# Substitutions in a minibinder against PqqD

The target was PqqD, the peptide chaperone of pyrroloquinoline quinone biosynthesis, from Alphaproteobacteria: MSAPRLSPHARLHYDRRRESWVLLAPERVLVLDDVAYAILRRLDGQHDVARLAAALAEEYDAPASAIAEDVREVLEDLRRKGLVQP

The starting design was a 94-residue minibinder: STQTFEVRVSRAAYEEARRLAAASGGRPALTLVIADDYIPLAFPDPDHPDGPPSASANVTVEDDDDETRYRVSSELVADDGDVLTFRVVVERLN

Structure prediction before any mutation:
């Protein structure tokens, strides 16, 4: 399985007014909930979904299988928007 | 609706945006909070006087099930060396 990374043109930014993280790209801004942020901050191109889910399961004391499903869903949505590769 | 602002950007922030754009082949851009939305703003490049005097882009902001679309443009109107001032026009499209 390939290891996902954020598009080089996308970056995470904390919006102090909304007290939330956003994903910024040249023509798109996504307001992130805590789960999406936790996934996206780990996208470095060196960890596949299973490894990301295991790290998140440990950090949030949650079942790895449930986290893996959420991770795949978030990544597929972002991939369709050109914000995650490959 | 259409809103017009002047936005002041530090030279340091602008130069960092230029550095990032050069590394990726894009245009200098910063993201600003405008009218309760967080909107990416592309900048014209004042160091290339033969280039376009303004920059514009269509921008989509997504929050849960909501999607707001804007046309955003900027024009450099002042540069005192430490701070650049841009006139920004934001037009909501939907």

The site centered on the target's strands and adjoining loops. Binder strand 4 ran alongside target residues E27 to V31, with T60 and E62 making backbone hydrogen bonds and E62 also forming salt bridges to target R28 and K81. Binder Y38 lay against target H13, D15, V22, L24 and V29, while binder D36 reached target R17 and R18.

All structures and outcomes here were computed, with predicted complexes judged at their interface, and none was measured. Each variant was compared with the parent, meaning the best design up to that point.

## R27P

Next to the parent, the R27P variant was predicted to bind about equally well. Neither arginine nor proline made a lasting target contact from this binder loop. Elsewhere, binder S24 gained a hydrogen bond involving the backbone at target H9, and binder Y38 lost touch with target V22. The parent stayed as it was.

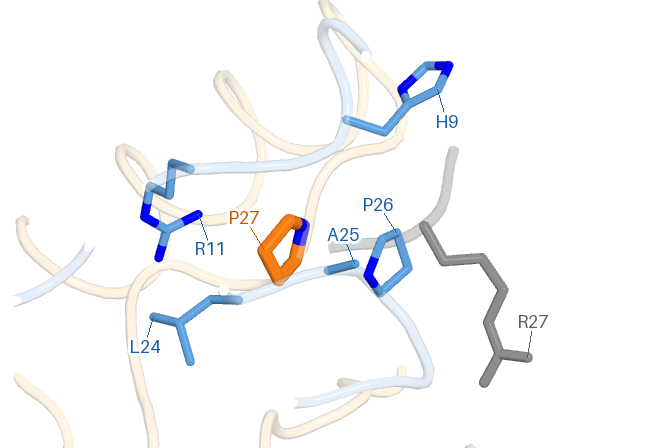
R27P near target H9, R11, L24, A25 and P26, with the old binder laid onto the new pose, the old side chain gray, the new one orange and target residues blue. These views use one predicted model apiece and draw its polar contacts as dashes; the text goes by what most predictions agree on, which may be fewer bonds.

## N58Q

Relative to the parent, N58Q did not appreciably alter the modelled association. Both amides only grazed target E27 from strand 4, so the extra methylene apparently reached nothing useful. It was not kept.

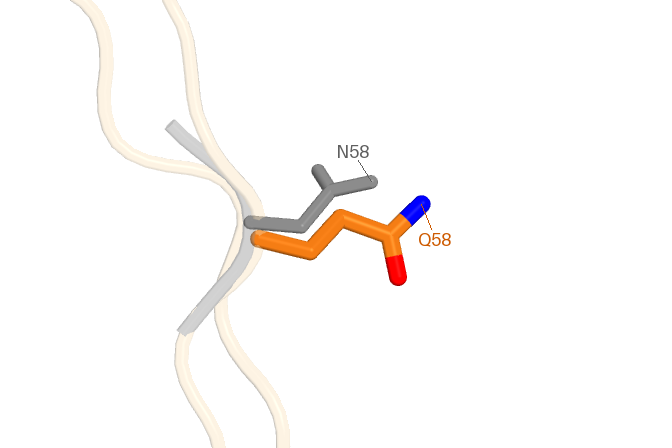
Close-up of N58Q, with no target residue near enough to draw.

## T60W

Scoring of T60W placed its predicted binding below the parent's. T60 had paired its backbone with target E27 and V29, whereas the tryptophan variant could not be placed reliably. A bulky indole may have been hard to accommodate beside the paired strands. Threonine stayed.

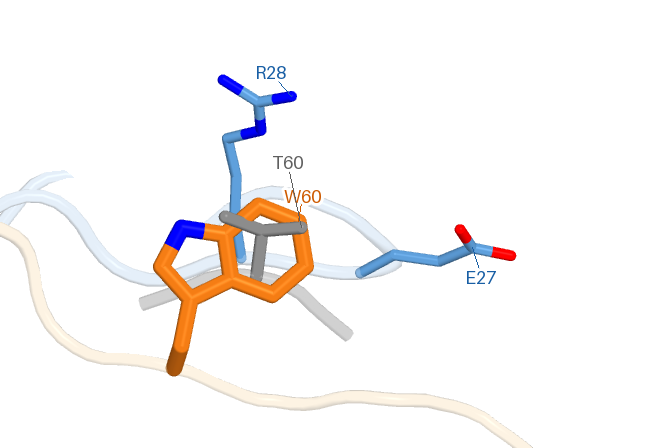
T60W beside target E27 and R28.

## D63Q

Adding D63Q was expected to make binding much weaker. D63, on strand 4, had rested against target V31, and with glutamine no dependable binding mode emerged. The short side chain or its charge may have mattered, though that contact alone did not explain so large a loss. The substitution was dropped.

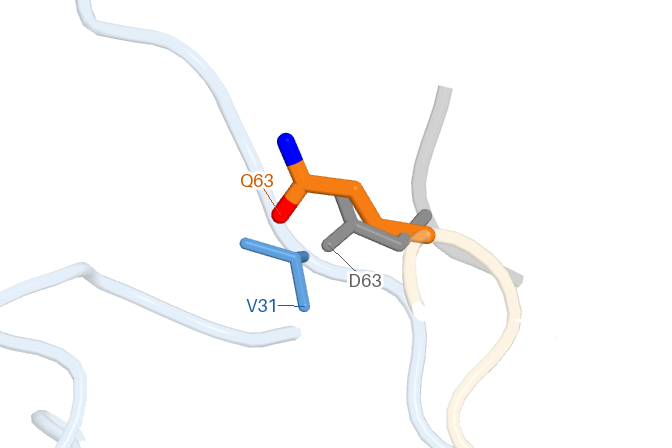
D63Q beside target V31.

## T60S and V61T

Introduced together, T60S and V61T severely compromised the predicted affinity. The parent had paired T60 with target E27 and V29 and set V61 against V29, but the variant's placement was uncertain. Serine removed a strand-favoring β-branch, and threonine put a hydroxyl into a hydrophobic contact. Either could have been responsible, and neither was kept.

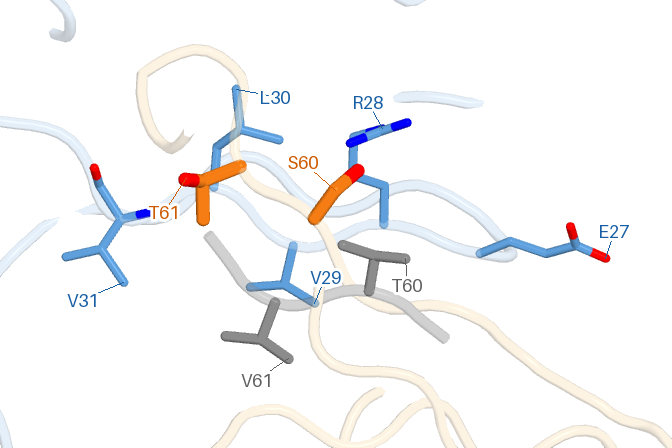
T60S and V61T near target E27 through V31, with the variant laid onto the earlier design's pose.

## I34V and A42P

Next to the parent, the variant with I34V and A42P was predicted to bind better. Neither position 34, in strand 2, nor position 42, in a loop, held a target contact before or after. Binder Y38 lost its contact with target V22, which hardly explained a gain. Altered internal packing or a stiffer loop might have helped, but the two effects could not be separated. This variant became the parent.

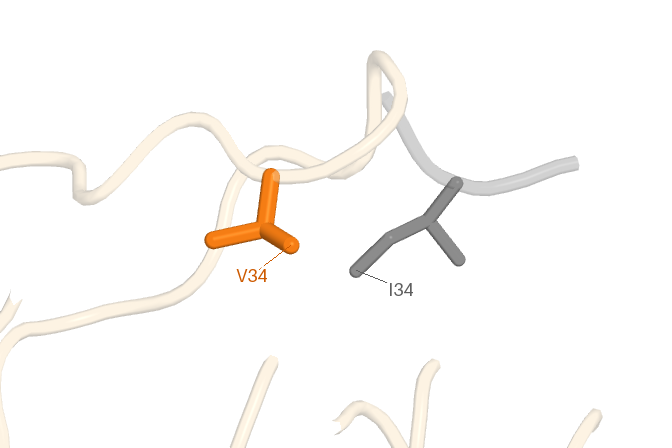
I34V, with the old binder laid onto the new pose and no target residue close enough to draw.

## A35L

Relative to the new parent, A35L left the computed association essentially unchanged. The loop alanine had brushed target R17, while leucine found no consistent partner. Neighboring binder D36 gained a backbone hydrogen bond with R17, without evident benefit. Alanine was retained.

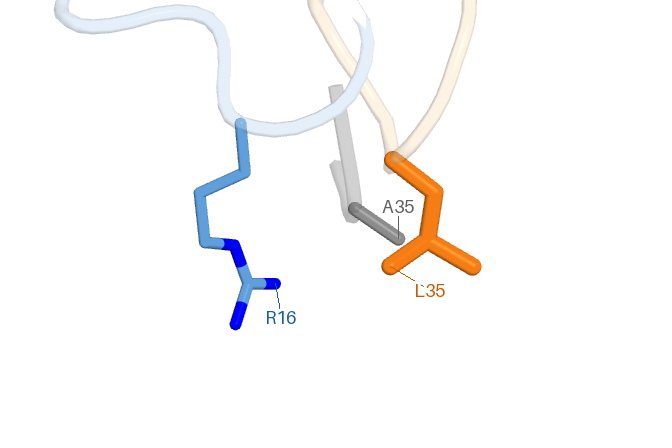
A35L near target R16.

## Y38G

Scoring of Y38G put its predicted binding about level with the parent's. The strand 3 tyrosine had lain on target L24 and V29, and glycine only skimmed those residues and D15. Binder T31 picked up packing against target L24, perhaps compensating. The ring seemed dispensable despite its place in the interface, but removing it gained nothing, so it stayed.

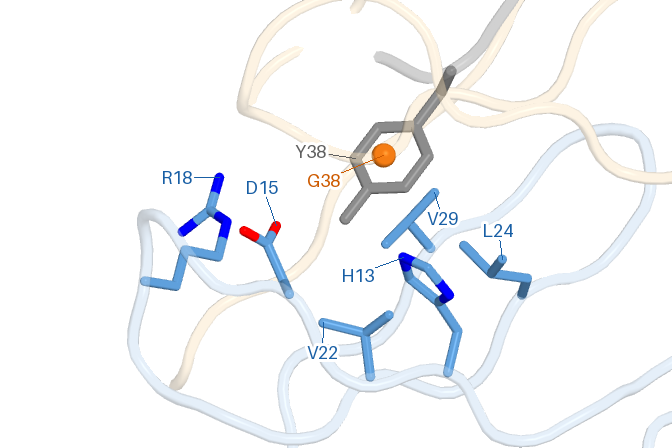
Y38G among target H13, D15, R18, V22, L24 and V29.

## E62G

Adding E62G was expected to weaken binding. Glutamate had formed salt bridges with target R28 and K81, leaned on L30, and paired its backbone with V29 and V31. Glycine kept only the V29 pairing, and the binder shifted, losing the contacts of its S24 with target H9 and its D63 with target V31.

Binder E67 and D64 took over the salt bridges to R28 and K81, respectively, although D64 also approached the like-charged target D77. Replacement ion pairs apparently could not make up for the lost packing and strand pairing. E62G was discarded.

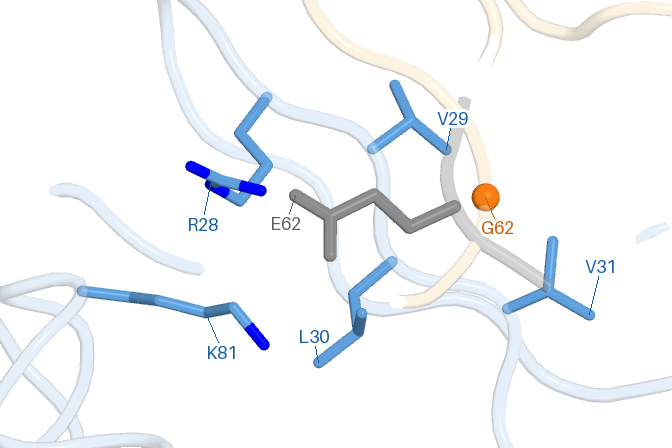
E62G beside target R28, V29, L30, V31 and K81.

## T31P

Introduced into strand 2, T31P roughly conserved the predicted affinity. Threonine and proline both made only glancing contact with target R11, and binder Y38 gained packing against target D15. Proline often disrupts strands because it lacks a backbone NH, yet it appeared to be tolerated here. The parent was unchanged.

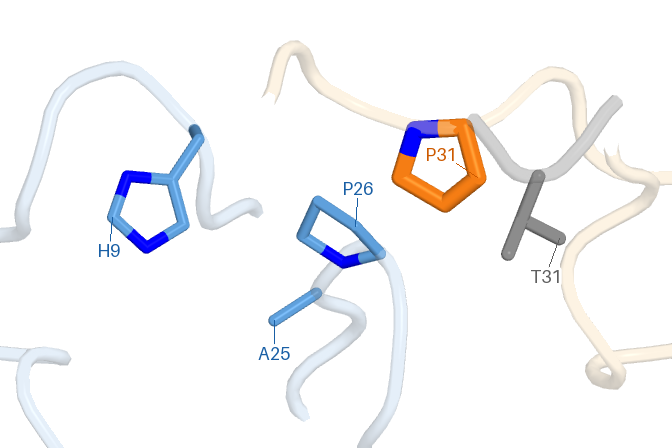
T31P near target H9, A25 and P26.

## V61S

Next to the parent, V61S was predicted to bind far worse. Valine had sat against target V29, and the serine variant found no trustworthy position on the target. Serine is smaller, polar and less inclined to form strands, so it probably undermined both the hydrophobic contact and the adjacent pairing. This also fitted the earlier loss with T60S and V61T, without assigning blame within that pair. Valine stayed.

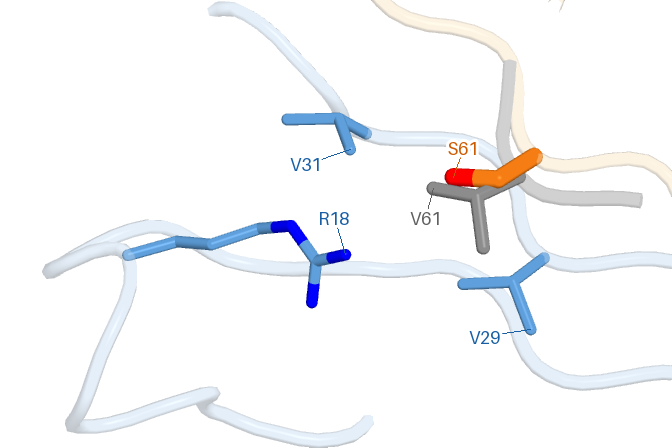
V61S near target R18, V29 and V31.

## V59E

Relative to the parent, V59E greatly weakened the modelled association. V59 had packed against target E27, whereas the glutamate variant yielded no convincing complex. Placing one carboxylate near another was a likely cause, possibly compounded by losing a β-branched residue from strand 4. It was not carried forward.

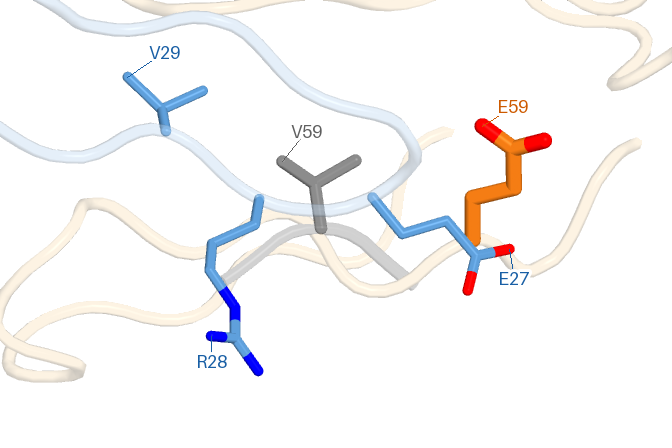
V59E near target E27, R28 and V29, with the variant laid onto the earlier design's pose.

## E62L

Scoring of E62L placed its predicted binding above the parent's. Leucine gave up the salt bridges but packed against target R28, L30 and K81, preserving the backbone bonds to V29 and V31. Elsewhere, binder R27 settled against target H9 and R11 and binder P28 gained a backbone hydrogen bond to R11, while binder S24 lost its packing on H9.

Arginine and lysine have long aliphatic stems, which together with L30 can offer a greasy surface. Taken with E62G, this suggested that covering the surface mattered more than matching its charge. E62L became the parent.

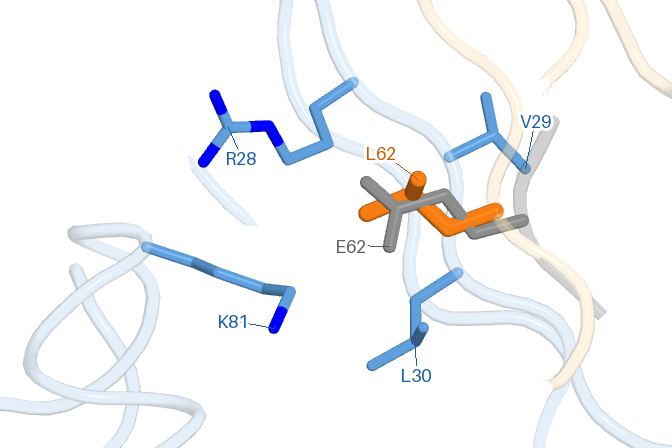
E62L against target R28, V29, L30 and K81.

## S24T

Adding S24T was expected to make binding much tighter. The serine, in helix 1, had made a hydrogen bond involving the backbone at target H9. Threonine packed on target P8 and formed a backbone-to-backbone bond with H9. Its extra methyl group plausibly met the proline ring and helped seat the helix against this target loop. S24T was carried forward.

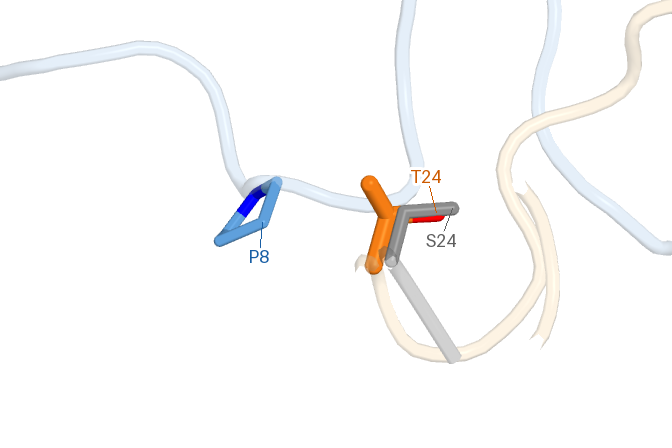
S24T beside target P8.

## T31S and A35L

Introduced together, T31S and A35L sharply reduced the predicted affinity. Binder T31 had lightly touched target R11 and L24, A35 had no regular partner, and the variant could not be positioned with any certainty. Those sparse contacts did not explain the loss. A35L alone had been neutral, which cast suspicion on T31S, but that was in an earlier parent, and position 31 had tolerated proline. Both substitutions were dropped.

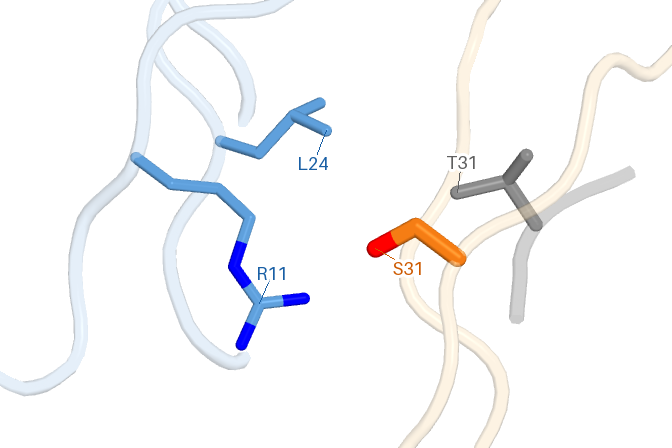
T31S near target R11 and L24.

## T60I

Next to the parent, T60I was predicted to bind far worse. Isoleucine preserved the backbone bonds to target E27 and V29, but binder T24 traded its backbone-to-backbone bond with target H9 for another hydrogen bond to that residue. These changes did not readily account for the size of the drop. Since isoleucine is also β-branched, threonine's small size or hydroxyl may have mattered, consistent with T60W. Threonine stayed.

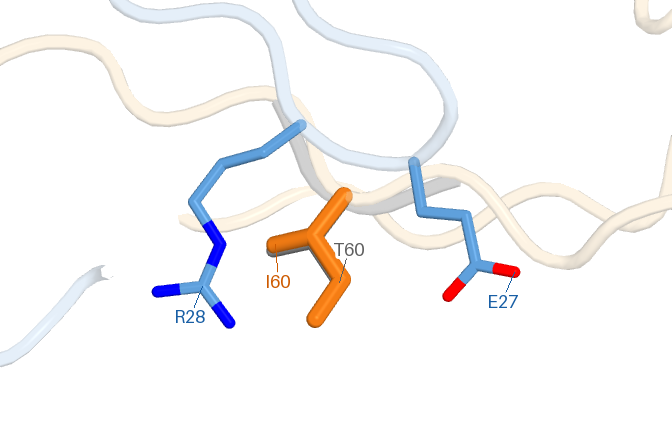
T60I beside target E27 and R28.

## The resulting design

The best design carried S24T, I34V, A42P and E62L: STQTFEVRVSRAAYEEARRLAAATGGRPALTLVVADDYIPLPFPDPDHPDGPPSASANVTVLDDDDETRYRVSSELVADDGDVLTFRVVVERLN

It was predicted to bind far better than the starting design, and its interface was modelled with confidence.

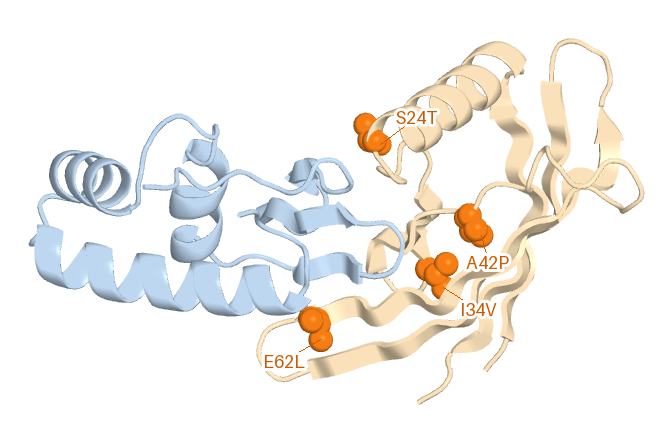
The whole final complex, with the target pale blue, the binder pale orange and side chains that differ from the start as orange spheres.

## What this target wants from a binder

The predictions favored an intact binder strand paired with target E27, V29 and V31. Along it, they preferred valine at binder 59 and 61, threonine at 60, leucine at 62 to cover target R28, L30 and K81, and aspartate at 63 against target V31.

They also favored threonine at binder 24 against target P8 and H9, with binder R27 and P28 making further contacts around target R11. Binder D36 and D37 formed salt bridges with target R17 and R18, though neither was substituted to test its contribution. Binder positions 27, 31, 35, 38 and 58 each tolerated a substitution in earlier parents, which may not hold in the final design.

The predictions argued against a negative charge at binder 59, larger hydrophobic residues at 60, a small polar residue at 61, glycine at 62, glutamine at 63, and the combination of T31S with A35L.